# Minibinder design against an archaeal PepSY domain-containing protein

The target is a PepSY domain-containing protein from Archaea, and the sequence used here may be just one domain of it.

Target sequence: MFPSGNTSISLESKNKSLKKKSAQQKQMDVHESIARITSSVLFKEWFEKNKNCFLAHLFVMLDEANKDTIQAGFYNPETEKMTTFMLTGSRVQKIEEQEVLKKEGRIQKLEPSKIKLTIDEALKKAKKAFDKYKETPIKTFFIIQNAEEHTMYNITYMTQTLKTVNIKIDAETGEIFKQSSQKLIDFPKQ

The binder is a 64-residue minibinder that meets the target with two helices.

Starting binder: MSEEDFFELFNQFKPLLPYLKKEFPEHFPRMKNKGSFRDVLKLMIKVIIALLKEEMKKKKKKKK

This is the structural model for those sequences.
Amino acid sequence: MFPSGNTSISLESKNKSLKKKSAQQKQMDVHESIARITSSVLFKEWFEKNKNCFLAHLFVMLDEANKDTIQAGFYNPETEKMTTFMLTGSRVQKIEEQEVLKKEGRIQKLEPSKIKLTIDEALKKAKKAFDKYKETPIKTFFIIQNAEEHTMYNITYMTQTLKTVNIKIDAETGEIFKQSSQKLIDFPKQ
Amino acid sequence: MSEEDFFELFNQFKPLLPYLKKEFPEHFPRMKNKGSFRDVLKLMIKVIIALLKEEMKKKKKKKK
Repeated sequence: MFPSGNTSISLESKNKSLKKKSAQQKQMDVHESIARITSSVLFKEWFEKNKNCFLAHLFVMLDEANKDTIQAGFYNPETEKMTTFMLTGSRVQKIEEQEVLKKEGRIQKLEPSKIKLTIDEALKKAKKAFDKYKETPIKTFFIIQNAEEHTMYNITYMTQTLKTVNIKIDAETGEIFKQSSQKLIDFPKQ
Repeated sequence: MSEEDFFELFNQFKPLLPYLKKEFPEHFPRMKNKGSFRDVLKLMIKVIIALLKEEMKKKKKKKK
């Protein structure tokens, strides 16, 4: 598990080994992304005043505009609010703090060491299961979180027929342990 | 939809809330300490459906 095993020096973000990888698709790395967020000046300064917060989830919207951005939510159990950090390329941004709604259950710490599957592996496995629904995806996103007694990839396809297909994969074992499909309901006013 | 399904759908969409608030602020007035998660979820679903319909329109134009 390495950022890039063959280029210890060129891998340091300062070097641009612009010759290789022209044809290969770069994959977002979960552990590298977390490390880049937590090592940033913005995060460190925020964390000095927020040491009781913990990483609760990671989130990626997989459309063209957002596929290179990963969001990390840090939960404050004392205030019950979530602070989100966004990593795009090498840029880290903090998004305004949001309240967590009280019926959301207990937010659990996400332990990066339990994330054994790569994003690519999880998405490939999810796609094979999704194909059996014979639906056309319009938007896809995923959450990495600790819930339902799993550290999981929680992958959601939103389809042309206005449905969701949800596929939950254990991030340690690669097992799909739950999947479902639900119609989106356009609620009337009141 | 069962209550369990409803709550699970809310949890699936909750991480989208910052994105939706940024892109569609007029649909998310100040919702401080309010309201049931049901109200928030209904609002998110309405916005998500509009987003999906807009994306489908873009795909139809590209096919021409």

The site is largely a face of β-strands bearing the target's hydrophobic F59, I138, F141 and M158. Beside it lie a lysine-rich loop around L101 and a C-terminal stretch carrying L184 and F187. All structures and binding changes here come from computation, not experiment. Mutations always refer to the binder.

## 1. Q12R

The predicted grip of the Q12R variant on the target tightens. In the first helix, glutamine contacts only the target's N166, while arginine also reaches F141 and T156. Its greater length and flat guanidinium group probably let it cover more of the sheet, though contacts elsewhere shift too. Q12R is carried forward.

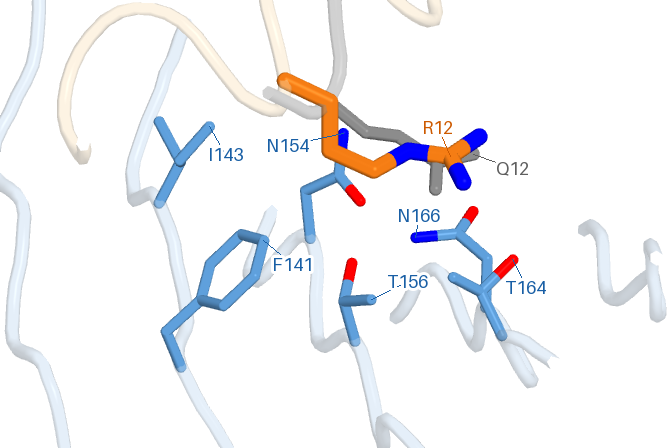
Q12R beside target F141, T156 and N166, with the old side chain gray, the new one orange and target residues blue. The close-ups each come from a single predicted structure, whose polar contacts are dashed; the description keeps to bonds found in a majority of the models.

## 2. E4H and K59V

With E4H and K59V, the binder is expected to bind about as tightly as the running best. Histidine removes a like-charge pairing with the target's E104 but only grazes that residue. Valine gives up the lysine's faint contact with target P137 and I138. Both positions seem peripheral, and neither mutation is kept.

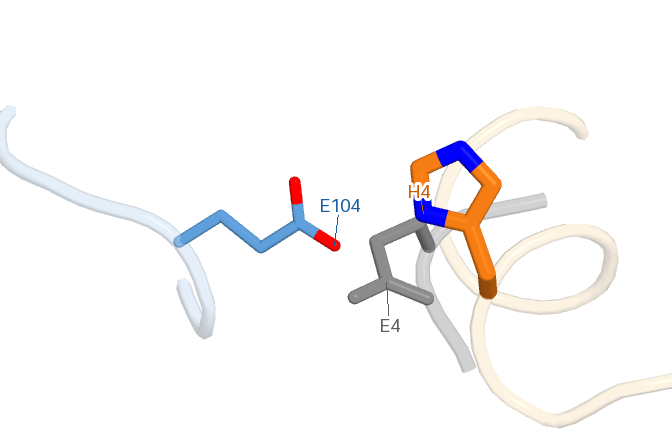
E4H with target E104.

## 3. E3V and I49F

Combining E3V and I49F likely makes the binder much looser than the running best. Position 3 has no stable contact before or after. In the second helix, phenylalanine 49 trades the target's L184 for F187, and the binder's F13 also loses L184. The ring may be too bulky here, though its effect is not isolated. Both are discarded.

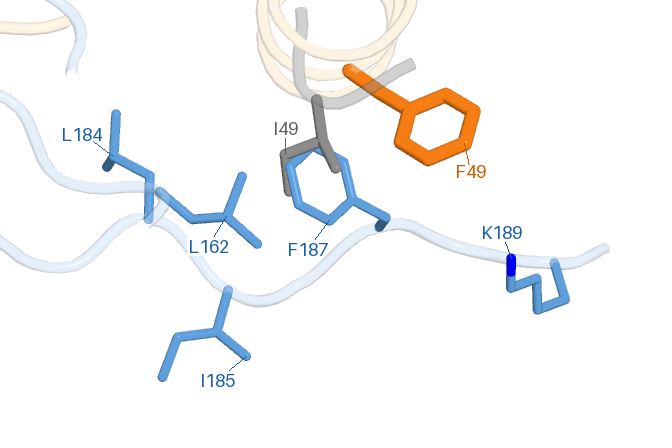
I49F among target L162, L184, I185 and F187.

## 4. E3P, L41T and L51A

Once E3P, L41T and L51A are made, the modelled interaction is undermined. Position 3 again stays off the target. Threonine 41 loses the leucine's contact with target F187, and alanine 51 hardly reaches K139. Shortening two leucines plausibly costs buried hydrophobic surface, so the running best stands.

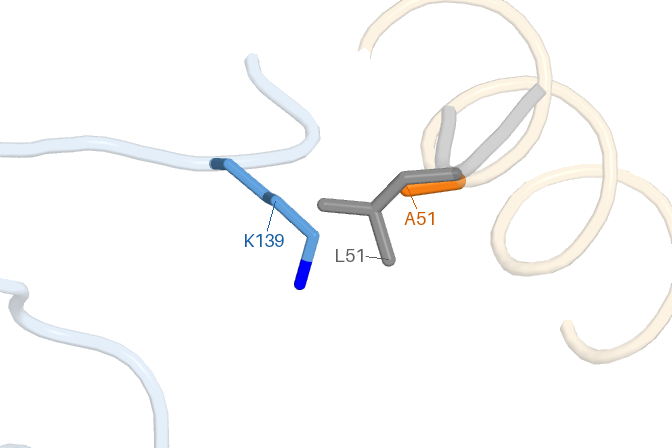
L51A with target K139.

## 5. F7W, P15F and K61A

The variant carrying F7W, P15F and K61A is predicted to grip more tightly. Proline 15 rests on the target's F59 and has a backbone hydrogen bond to Q71. Phenylalanine loses that bond but spans H57, F59 and I143. Tryptophan 7 keeps target K103 and leaves L101, while position 61 makes no lasting contact either way.

The binder's E8 also gains a salt bridge to target K178. A ring covering the hydrophobic patch is an appealing explanation, but the credit cannot be divided. All three mutations are carried forward.

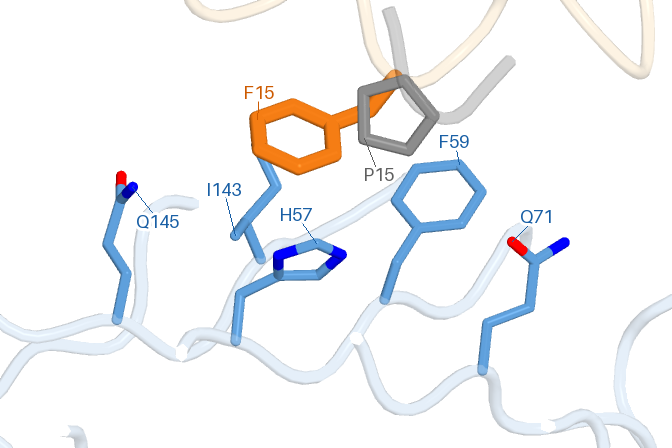
P15F with target H57, F59, Q71 and I143.

## 6. F10Y, Y19E and I49V

With F10Y, Y19E and I49V, the binder is expected to bind less tightly. Tyrosine 10 only brushes the target's L101, where phenylalanine sits firmly. Glutamate 19 loses the tyrosine's contact with target M61 and hydrogen bond to D63. Valine 49 keeps L162 but lets go of L184, as phenylalanine does at this position. Any of these losses could matter, and the set is dropped.

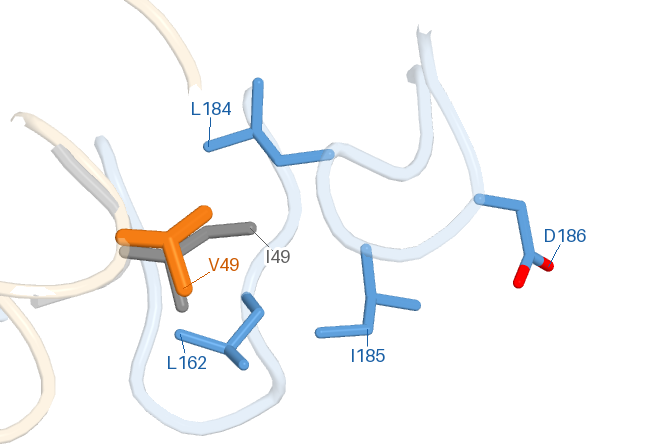
I49V near target L162, L184 and I185.

## 7. E4D, F15Y and L52I

Together, E4D, F15Y and L52I likely give a looser binder. Aspartate 4 loses a marginal contact with the target's K178, and tyrosine 15 keeps the same partners as phenylalanine. Isoleucine 52 retains target I138, M158 and L162 but loses K139, while the binder's R12 slips off F141. Branching nearer the backbone at 52 may fit less well, though the cause is unresolved. None is kept.

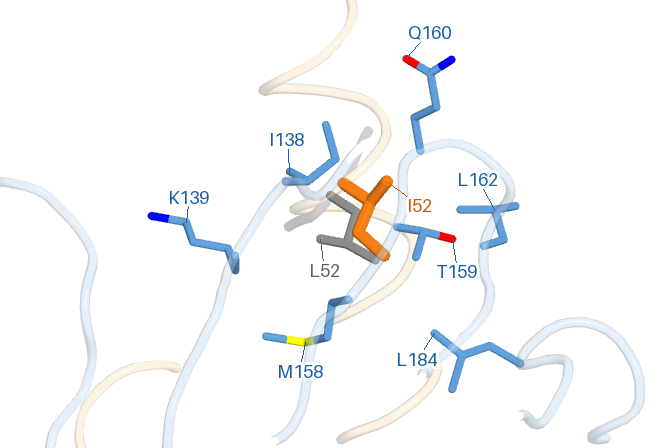
L52I among target I138, K139, M158 and L162.

## 8. N11L and L16F

Once N11L and L16F are made, the predicted interaction is severely undermined. Position 11 makes only glancing contacts in either form. Leucine 16 nestles among the target's F59, F141 and M158, whereas phenylalanine leaves all three for M61. The binder's R12 also loses F141. This suggests a space that suits leucine better than a rigid ring, and the pair is rejected.

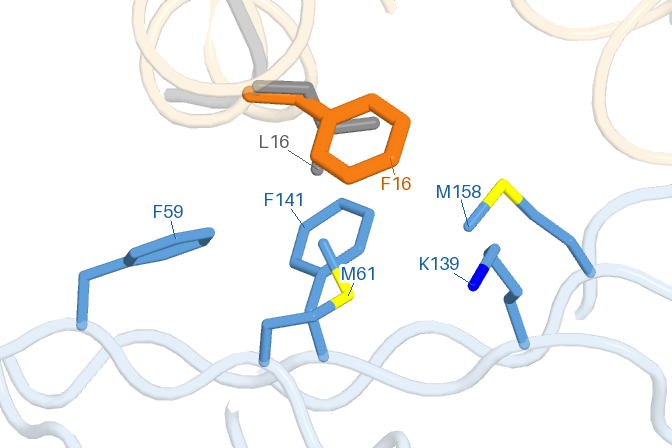
L16F with target F59, M61, F141 and M158.

## 9. L9E, Y19N and I45G

The modelled grip of the L9E, Y19N and I45G variant loosens sharply, and no reliable bound arrangement emerges. In the running best, L9 contacts the target's Q182, Y19 engages M61 and D63, and I45 lies against L184 and F187. Glycine removes a hydrophobic side chain and tends to destabilize helices, making it a reasonable suspect. With no new contacts to inspect, that remains a guess. All three are discarded.

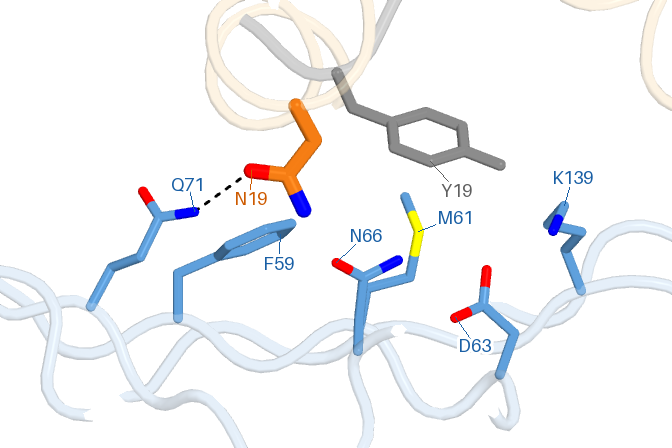
Y19N with target M61, D63 and N66.

## 10. E55Y and M56T

With E55Y and M56T, the binder is expected to bind far less tightly. Tyrosine 55 still meets the target's I138 but loses the glutamate's salt bridge to K139, a residue the binder's L51 also releases. Threonine 56 scarcely reaches I138 and Q160, both of which methionine covers. This end of the second helix appears to lose charge pairing and hydrophobic cover together. The running best is unchanged.

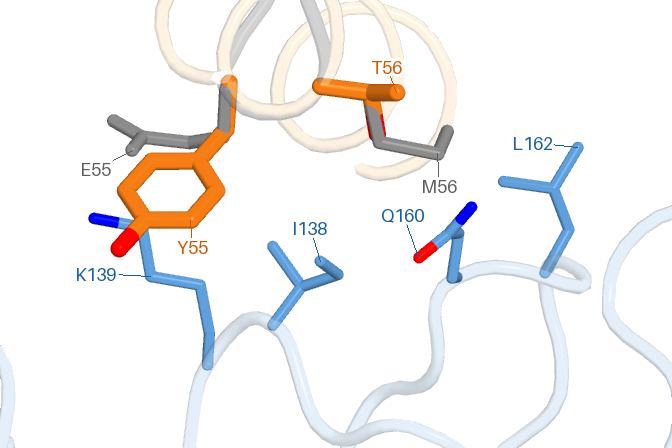
E55Y and M56T with target I138, K139 and Q160.

## 11. E8D and F13L

E8D with F13L likely makes the binder tighter than the running best. Aspartate 8 keeps the salt bridge to the target's K168, loses the one to K178 and remains near the like-charged E148. Leucine 13 keeps F141 but gives up T164 and L184.

These losses do not explain the gain. However, the binder's R12 now contacts target N154 and hydrogen-bonds to T156, so smaller neighbors may let it settle better. Both mutations are carried forward.

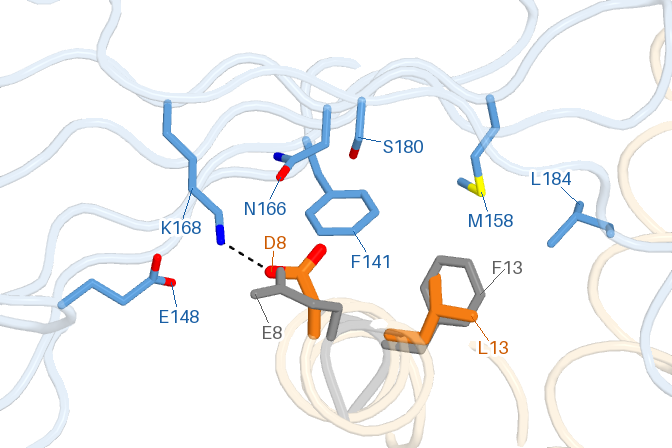
E8D and F13L with target F141, E148, K168 and L184.

## 12. K42M

Once K42M is made, the computed interaction is essentially preserved. Lysine and methionine both lie against the target's F187, which suggests that the long aliphatic chain matters more than the charge. Lysine stays.

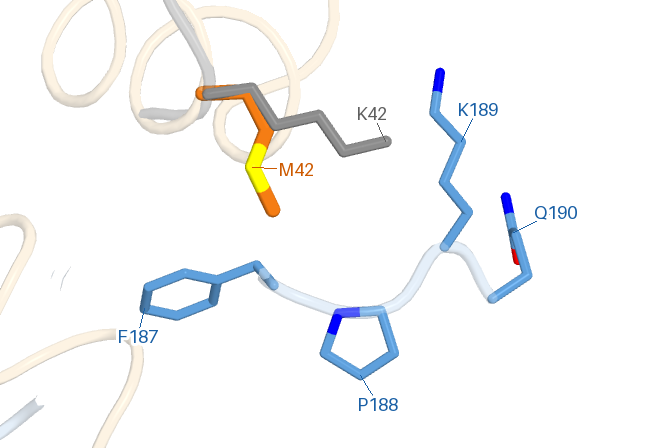
K42M beside target F187 and P188.

## 13. M56I

The predicted grip of the M56I variant neither tightens nor loosens appreciably. Isoleucine keeps methionine's contacts with the target's I138 and Q160, so either hydrophobic side chain seems adequate. Methionine stays.

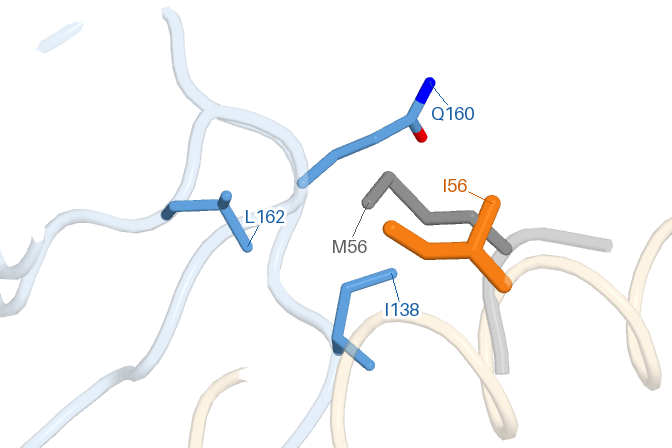
M56I with target I138, Q160 and L162.

## 14. K14R, Y19E and L51M

With K14R, Y19E and L51M, the binder is expected to bind about as tightly as before. Arginine 14 loses the lysine's hydrogen bond to the backbone of target L101. Tyrosine 19 by now only skims target N66, and glutamate reaches M61 but sits near the like-charged D63. Methionine 51 preserves the K139 contact. The effects may be small or may cancel, and none is adopted.

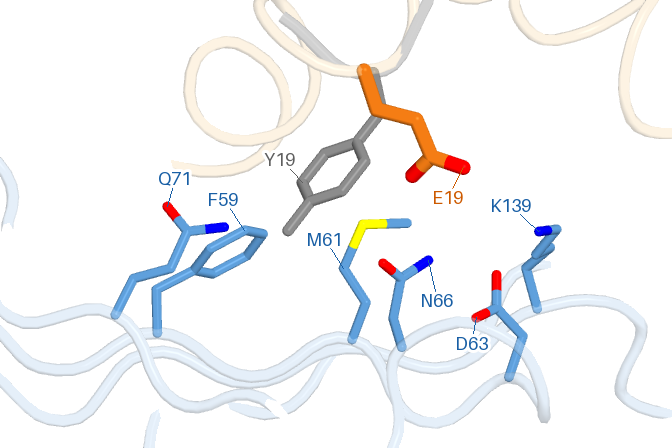
Y19E with target M61, D63 and N66.

## 15. Y19E

Y19E alone likely leaves the binder neither tighter nor looser. It swaps a faint contact with the target's N66 for one with M61, so the tyrosine seems dispensable in this background. The binder's L52 and E55 also lose target K139, salt bridge included, which cautions against blaming that bridge alone in trial 10. Tyrosine stays.

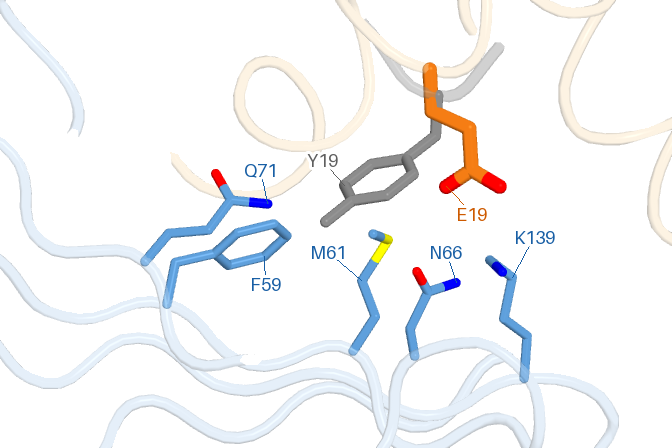
Y19E near target F59, M61 and N66.

## 16. F24E and M56I

Once F24E and M56I are made, the modelled interaction remains about that of the running best. Position 24 lies in a binder loop and has no persistent target contact with either side chain. Isoleucine 56 again holds the target's I138 and Q160. Neither mutation is kept.

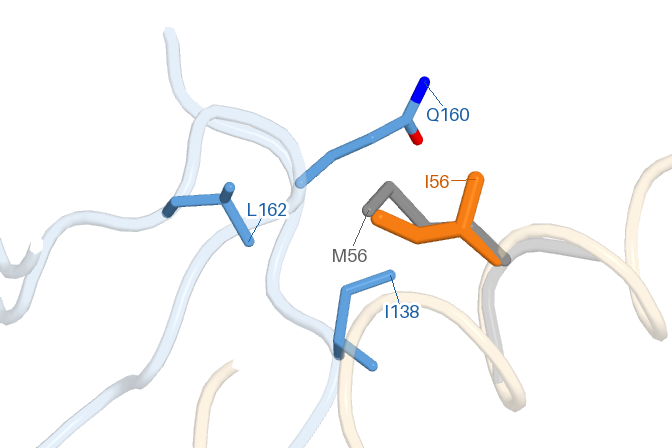
M56I beside target I138 and Q160.

## The best design and what the target wants

The best design comes from trial 11 and carries F7W, E8D, Q12R, F13L, P15F and K61A. It is predicted to bind far more tightly than the starting design, with a confidently modelled interface.

Final binder: MSEEDFWDLFNRLKFLLPYLKKEFPEHFPRMKNKGSFRDVLKLMIKVIIALLKEEMKKKKAKKK

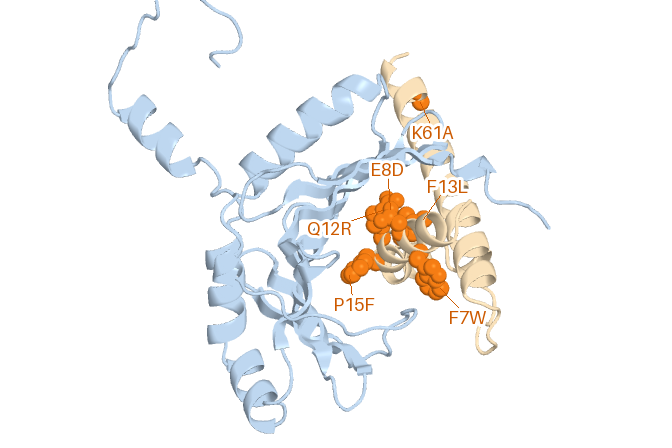
The final complex, with the target pale blue, the binder pale orange and side chains that differ from the start as orange spheres.

On the first helix, the predictions favor arginine at 12, reaching across the target's F141, N154, T156 and N166. This is the only gain traced to a single mutation. The best design also places phenylalanine 15 over target H57, F59 and I143, leucines 13 and 16 against F141, phenylalanine 10 on L101, tryptophan 7 on K103 and an acid at 8 beside K168.

On the second helix, they favor aliphatic side chains at 41, 45 and 49 against the target's L184 to F187 stretch. Leucines 51 and 52, glutamate 55 and methionine or isoleucine at 56 cover the region around target I138 and K139. Binder positions 19, 24 and 42 tolerate some change.

The predictions argue against rings at 16 or 49, reshaping leucine 52, and small or polar replacements at 41, 45, 51 or 56, although each was tried only alongside other mutations. Overall, they favor hydrophobic side chains sized to their space, with charged groups placed where they can find a partner.